# Minibinder interface on an Entamoeba tyrosine phosphatase domain

The binder covered a surface of an Entamoeba tyrosine-protein phosphatase domain-containing protein where a helical patch meets neighboring loops, mixing hydrophobic and polar side chains. All structures and binding effects described here were computed, and none was tested experimentally.

Target sequence: MGNNQSVYYPILNEKNQVIKIEDYILLANINDVMNSKFYKTYNIGTIISCGYQKIEYLPVHVNYTHLNADCSSVVIFEKYINIISNFIKDNKRNEKSVVIVSTDKSFHISSLILGYFMKEYEYSFETALNSLESKGFFVQLTEKTTSFLKQLQTIWISSKDQLEPCLMNGLSYQEGAKRFSPVYMNRMC

Starting binder, 88 residues: GLSKETAEKLEEYMFEVFGALYKGKQTASKEDLKLLEKIRKGAKKVAKQPTLEGAREMIEVAEKLKDKKVREKLLNALKKIEKELEKN

Computed backbone of the complex, before any changes:
Amino acid sequence: MGNNQSVYYPILNEKNQVIKIEDYILLANINDVMNSKFYKTYNIGTIISCGYQKIEYLPVHVNYTHLNADCSSVVIFEKYINIISNFIKDNKRNEKSVVIVSTDKSFHISSLILGYFMKEYEYSFETALNSLESKGFFVQLTEKTTSFLKQLQTIWISSKDQLEPCLMNGLSYQEGAKRFSPVYMNRMC
Amino acid sequence: GLSKETAEKLEEYMFEVFGALYKGKQTASKEDLKLLEKIRKGAKKVAKQPTLEGAREMIEVAEKLKDKKVREKLLNALKKIEKELEKN
Repeated sequence: MGNNQSVYYPILNEKNQVIKIEDYILLANINDVMNSKFYKTYNIGTIISCGYQKIEYLPVHVNYTHLNADCSSVVIFEKYINIISNFIKDNKRNEKSVVIVSTDKSFHISSLILGYFMKEYEYSFETALNSLESKGFFVQLTEKTTSFLKQLQTIWISSKDQLEPCLMNGLSYQEGAKRFSPVYMNRMC
Repeated sequence: GLSKETAEKLEEYMFEVFGALYKGKQTASKEDLKLLEKIRKGAKKVAKQPTLEGAREMIEVAEKLKDKKVREKLLNALKKIEKELEKN
């Protein structure tokens, strides 16, 4: 009986239920995706797999892309986040869901989901983490992916600060700060 | 050609075939990998154009697999496909 209970590590639990992170964003494991009932239960437009092994059979109406687990740089990691974001936007426009599934136990797909939240909602790393944990998800990160996420946070914050100095000086100090939710940035654990 | 009911059953069984191929590929010996690749190619053909001959060819290859667990899972799914296609 291990400490990796199914409720907290859905990607590591082969009996995981499909998890709705947000409207039109689902996490599932490979056993869910390779089950015909999955596609009758959910309105799936796109499957995004991450890992070393591709999925070889999907219904003809479902779009498929694969993100290789060999993610060696923050540049590649950011590309993956952008791919996920674009598919989510496209599928949401058609009221269809994007499913993200890991095909390799060692690939931590939740780091990509964190990156998506940080980019789409302009969340800090800690705010994105707290948002996912408040929904009942335990996010498992490696030192490598944590480093990538913090580098992206710094890049994305620097870009915003350069664009808003006059707004912070002239109109509202809090409008700049609200984009990164400072209250949530200090919520540790 | 095929009825809606038959097509839905075949899709279910094809998912079982590809699920077994997926798991078998992760643990297969070098010898079994060659057999699994033959079954994968045959399964893709049957998925596009179901034929009784295609199902039976995959069954013959699957019987040669050394991994008993993978062999039994594949044979179970493939024989369901064969039986469904024999109805037509």

The target's helices contributed I30, N31, M34, S36 and Y39, and its loops contributed N35, Q53, E56, Y57, P59 and T103. Binder helix 1 lay across both regions, while R40 and K44 on helix 2 formed salt bridges with target E56. Each trial was compared with the baseline, the best design up to that point.

## The Q53 side of the site

In trial 1, Y22L on helix 1 was predicted to be beneficial and entered the baseline. The tyrosine had packed against target I30, M34, Q53 and T103 and hydrogen-bonded to the T103 backbone. Leucine kept only the I30 contact and a main-chain hydrogen bond to Q53. Binder Q26 took over the bond to T103, and binder E11 settled against target Y57, which may have outweighed the lost packing.

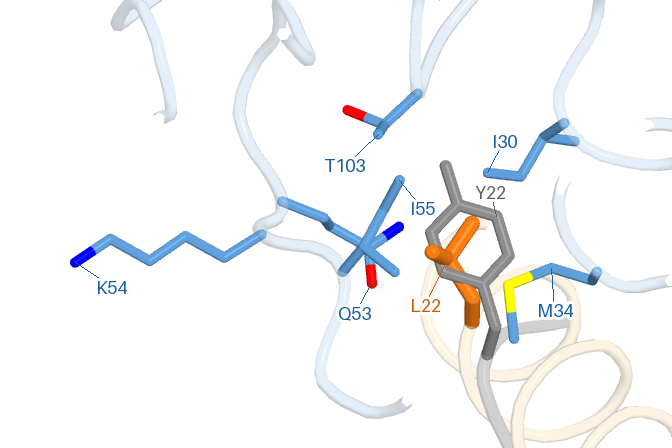
Y22L near target I30, M34, Q53 and T103, with the old side chain in gray, the new one in orange and target residues in blue. Here and below, any dashes link polar atoms that lie close in one sampled model; some don't hold up in repeat predictions, and the text doesn't count them.

With Q26S in trial 2, predicted affinity decreased sharply. Glutamine had reached the target T103 backbone, whereas serine only grazed Q53, and binder L22 also lost its bond to Q53. Serine was probably too short to bridge the gap.

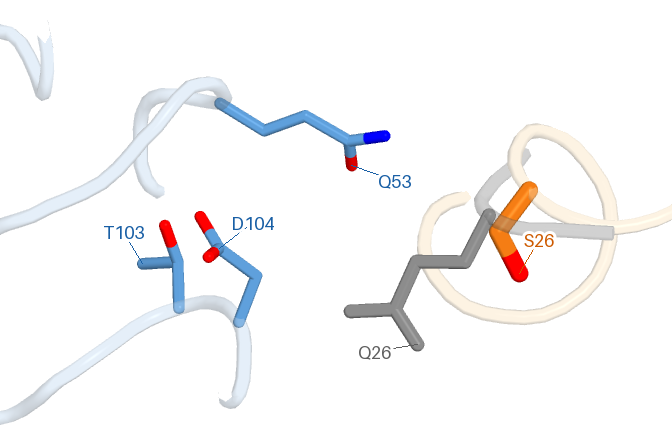
Q26S beside target Q53, T103 and D104.

## Helix 1 across M34 and Y57

Trial 3 combined E12S and F18M, and the variant was expected to be a much weaker binder. Binder E12 had only brushed target S36, while F18 had rested on E56 and Y57. No reliable bound structure emerged, and the two effects could not be separated.

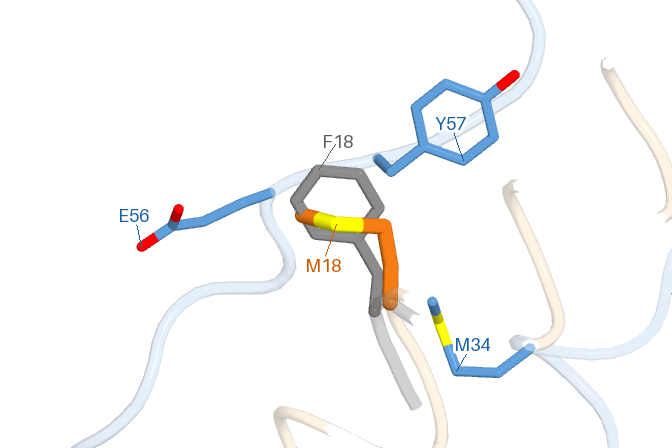
F18M with target M34, E56 and Y57.

F18L alone, in trial 4, was predicted to be strongly deleterious. Again the binder could not be placed with confidence. Leucine is hydrophobic but lacks a broad, flat ring, suggesting that packing against target E56 and Y57 depended on shape.

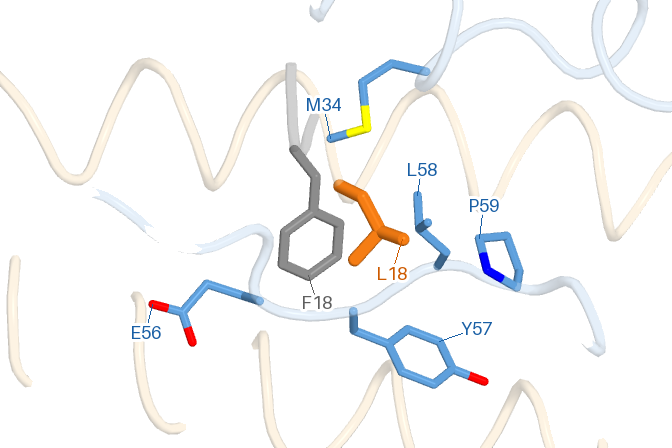
F18L with target M34, E56, Y57, L58 and P59.

The E12K and F15K pair of trial 5 was predicted to bind far worse, and its placement was uncertain. Binder F15 had lain among target M34, N35, S36, Y39, Y57, L58 and P59. Burying a charge there would likely be costly, although the lysine at the more peripheral position 12 may have contributed.

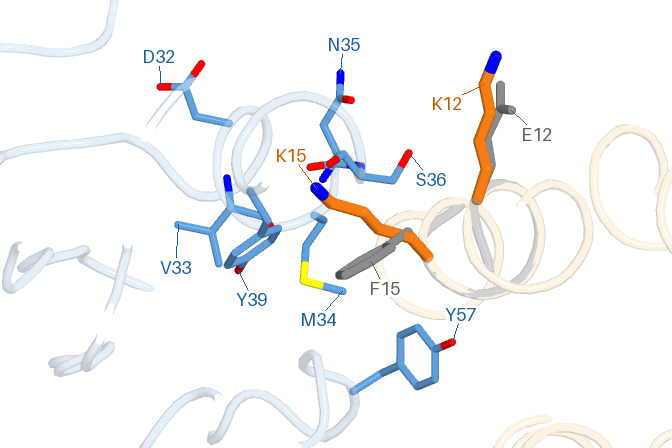
F15K and E12K laid onto the earlier design's pose, near target M34, N35, S36, Y39 and Y57.

Predicted binding improved with F15M in trial 6, and the substitution was kept. Methionine touched fewer target residues than phenylalanine, retaining M34, S36, Y57 and P59. Elsewhere, binder E11 gained packing on target P59, E12 on S36 and L22 on I55, though L22 lost its bond to Q53. A flexible nonpolar chain may have let the helix seat more comfortably.

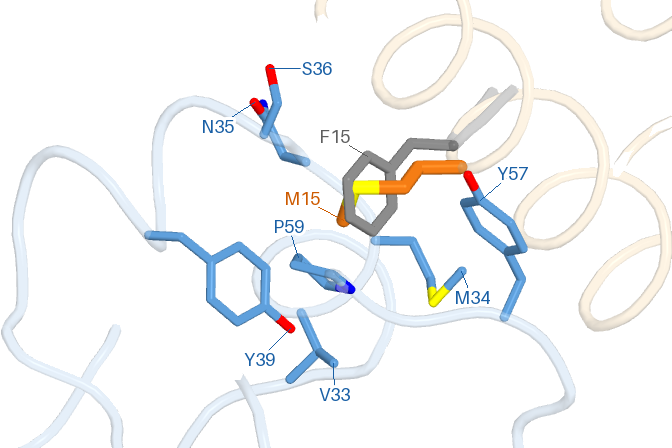
F15M among target M34, S36, Y39, Y57 and P59.

Trial 7 introduced E12P and G19H. Predicted affinity increased, and both were carried forward. Proline packed on target S36 as glutamate had. Glycine had scarcely reached target M34, whereas histidine packed on M34 and N31 and hydrogen-bonded to N31. Binder L22 lost contact with target I55, and K23 with I30. Filling the space at position 19 was a plausible source of the gain, but it was not tested alone.

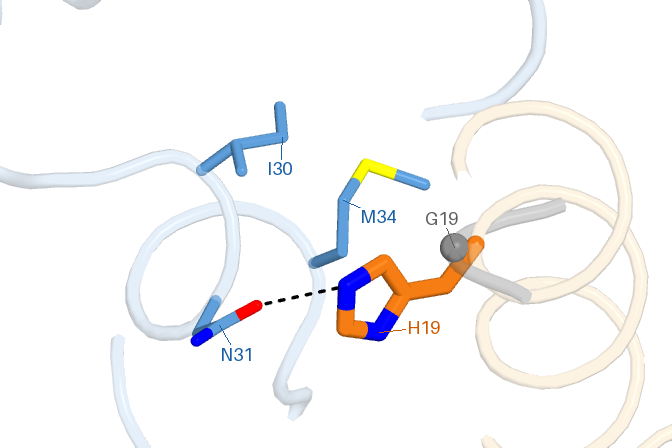
G19H facing target I30, N31 and M34.

In trial 8, F18Q greatly reduced predicted binding. The model gave no dependable arrangement to replace the ring's packing on target E56 and Y57. A flexible polar amide was presumably a poor match for that surface.

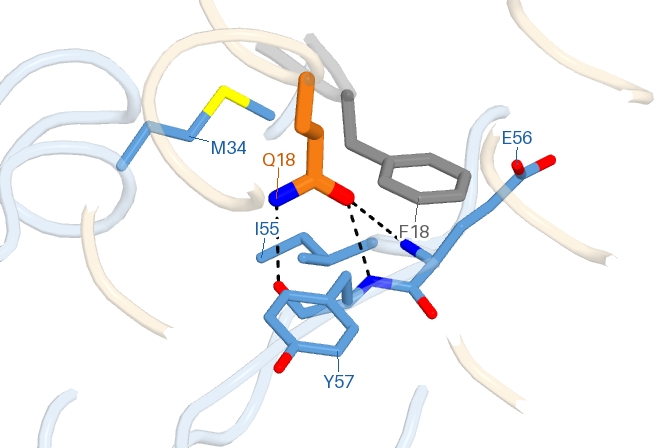
F18Q near target M34, I55, E56 and Y57.

M15W with H19I, in trial 9, was expected to make a far weaker binder, and no convincing complex was obtained. Tryptophan may have crowded the space methionine occupied between target M34, Y39 and Y57, while isoleucine could not reproduce histidine's hydrogen bond to N31. Either could have been responsible.

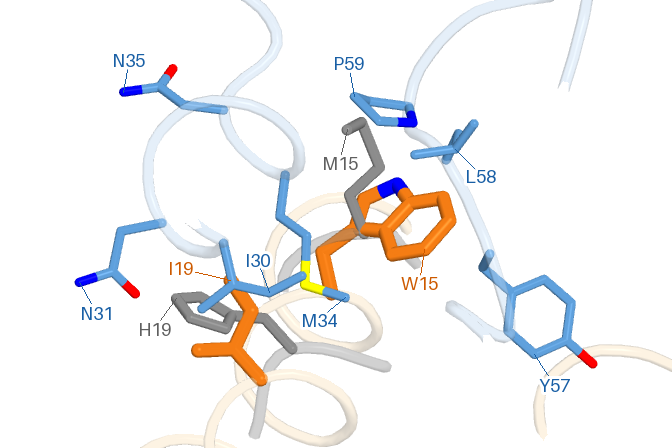
M15W and H19I with target N31, M34, Y57 and P59.

## Helix 1 from the V60 end to the I30 end

Trial 10 made the substitution E11N, and predicted affinity fell steeply. Glutamate had packed along target Y57 and P59 and hydrogen-bonded to the V60 backbone. The shorter, neutral asparagine made only a hydrogen bond to Y57, and binder P12 lost its packing on target S36. Reach and charge may both have mattered.

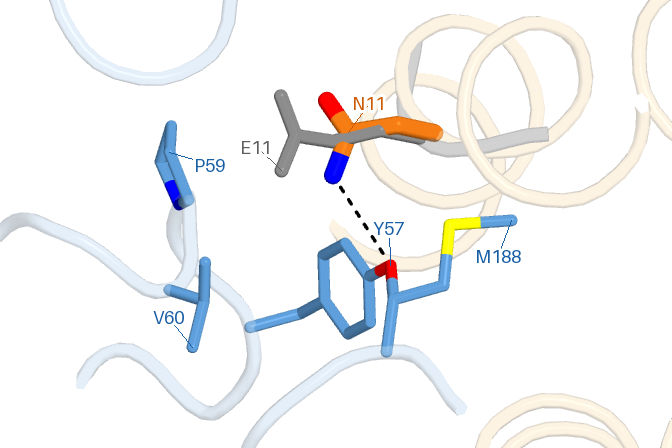
E11N beside target Y57, P59 and V60.

For M15D and K23M together, in trial 11, predicted binding was greatly reduced and the bound position was unresolved. Binder K23 had only skimmed target I30 and N31. Putting a carboxylate into the largely nonpolar site of M15 seemed the likelier problem, though this was not isolated.

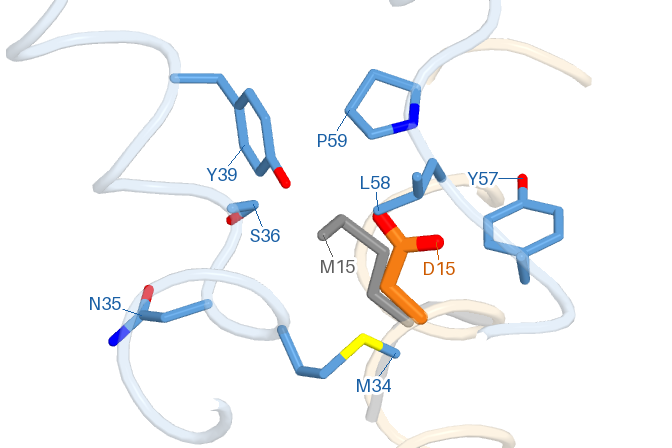
M15D laid onto the earlier design's pose, near target M34, S36, Y39, Y57 and P59.

E11D and K23L were predicted to be deleterious in trial 12. Aspartate kept the charge and both packed on and hydrogen-bonded to target Y57, but no longer reached P59 or V60, again hinting that length mattered. Leucine made no consistent target contact. Binder M15 gained packing on target N35, while R40 lost its packing on E56.

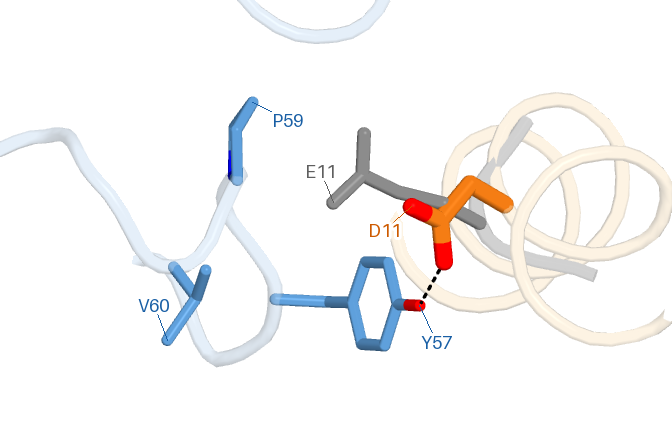
E11D with target Y57, P59 and V60.

The trial 13 variant, P12T with F18H, was predicted to bind worse. Threonine kept the packing on target S36 and added a hydrogen bond, and histidine still lay on E56 and Y57. The contacts did not explain the decline, although histidine's smaller, more polar ring may have packed less well.

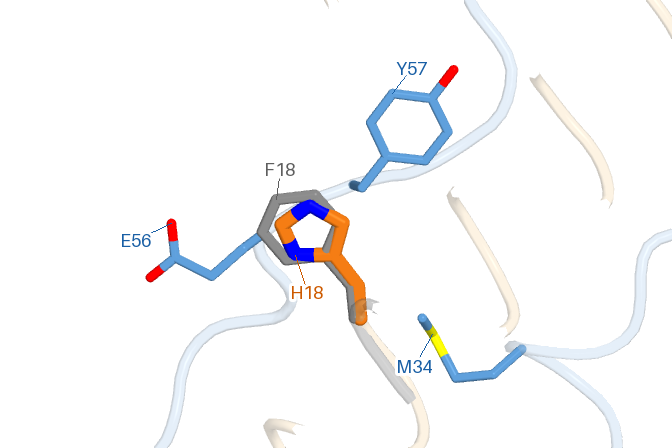
F18H against target M34, E56 and Y57.

Trial 14 paired P12A with L22F, giving what was expected to be a stronger binder and the new baseline. Alanine barely reached target S36. Phenylalanine extended leucine's I30 contact to M34, Q53 and T103 and restored the main-chain bond to Q53. Binder K23 bonded to target N31, and Q26 switched from T103 to Q53. The ring recovered the original tyrosine's packing without having to accommodate a hydroxyl, though replacing a helix-straining proline may also have helped.

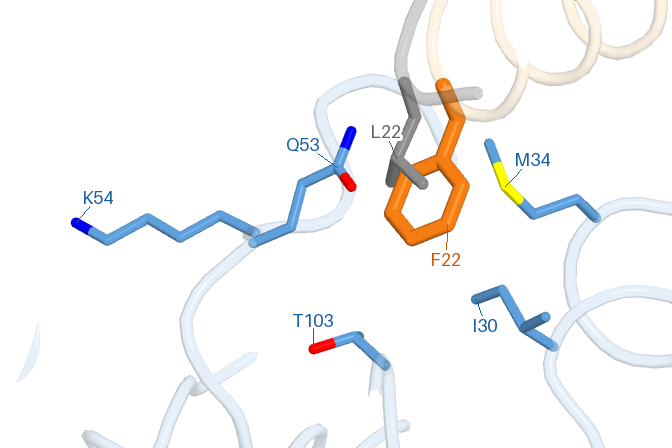
L22F among target I30, M34, Q53 and T103.

## Both helices around E56 and Y57

In trial 15, F18Q with A47D on helix 2 was predicted to bind much worse. Glutamine packed on target M34, E56 and Y57 and hydrogen-bonded to the backbone of the latter two. Aspartate added a hydrogen bond to Y57, on which alanine had simply packed. These bonds may not have repaid the cost of stripping water from polar groups and losing the ring.

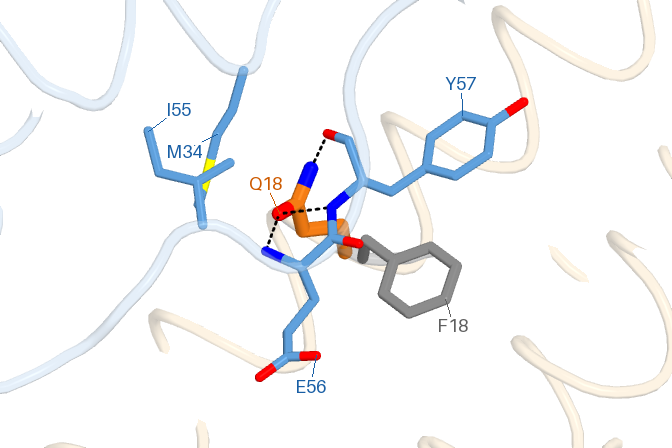
F18Q alongside target M34, I55, E56 and Y57.

F18Y and A47M caused a large decrease in predicted affinity in trial 16. Both kept their predecessors' target partners, E56 and Y57 for tyrosine and Y57 for methionine. However, binder R40 lost its packing on target E56, and K44 its salt bridge to it. Added bulk at either position may have displaced helix 2.

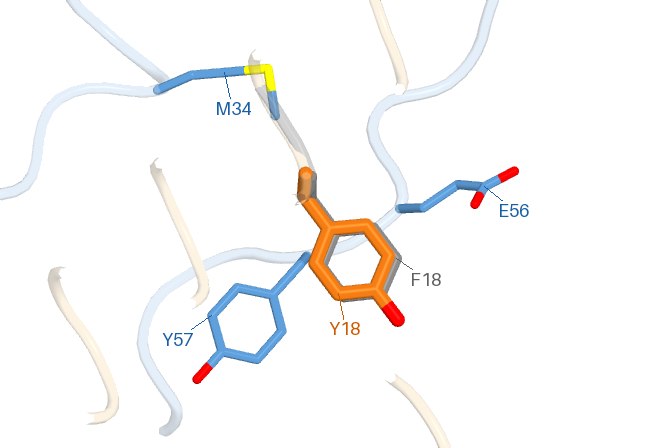
F18Y with target M34, E56 and Y57.

Trial 17, E11R with F22W, was predicted to be strongly deleterious. Arginine only grazed target Y57 and V60, giving up glutamate's packing and hydrogen bond. Tryptophan kept phenylalanine's packing partners but lost the main-chain bond to Q53. Binder M15 gained contact with target L58, but the K23 bond to N31, the R40 packing on E56 and the K44 salt bridge all disappeared. Charge reversal, extra bulk or both may have shifted the binder.

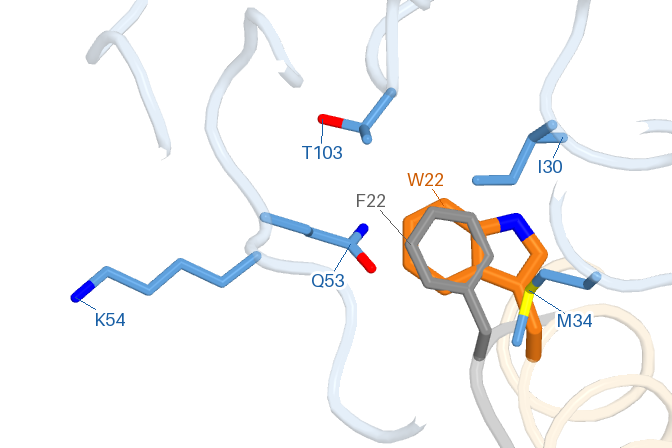
F22W near target I30, M34, Q53 and T103.

## The interface as a whole

The best design came from trial 14 and differed from the start by E12A, F15M, G19H and Y22F. It was predicted to bind far better than the starting binder, with a confidently modeled interface.

Final sequence: GLSKETAEKLEAYMMEVFHALFKGKQTASKEDLKLLEKIRKGAKKVAKQPTLEGAREMIEVAEKLKDKKVREKLLNALKKIEKELEKN

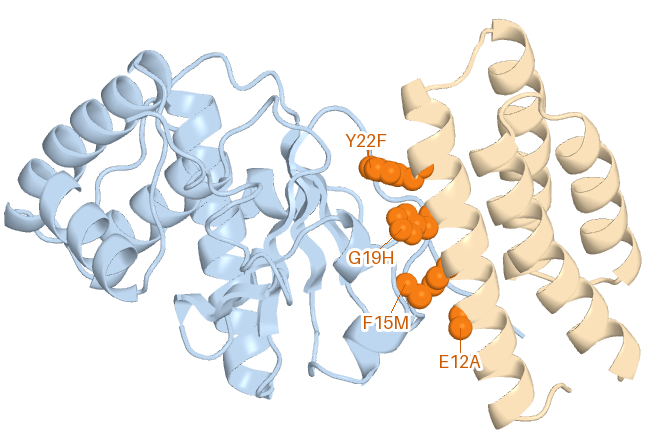
The final complex, with the target in pale blue, the binder in pale orange and side chains that differ from the start as orange spheres.

The predictions favored a largely nonpolar center on helix 1: flexible methionine at 15 between target M34, Y39, Y57 and P59, phenylalanine at 18 on E56 and Y57, and phenylalanine at 22 over I30, M34, Q53 and T103. Around it, they favored polar side chains with enough reach: binder E11 to the target V60 backbone, H19 and K23 to N31, and Q26 to Q53. On helix 2, the better designs retained R40 and K44 near target E56 and a small A47 against Y57. Position 12 accepted several residues, including alanine.

The predictions argued against replacing F18 or shortening E11 or Q26. Charge at 15, tryptophan at 15 or 22, arginine at 11, and aspartate or methionine at 47 also appeared unfavorable, though each was seen only alongside another substitution.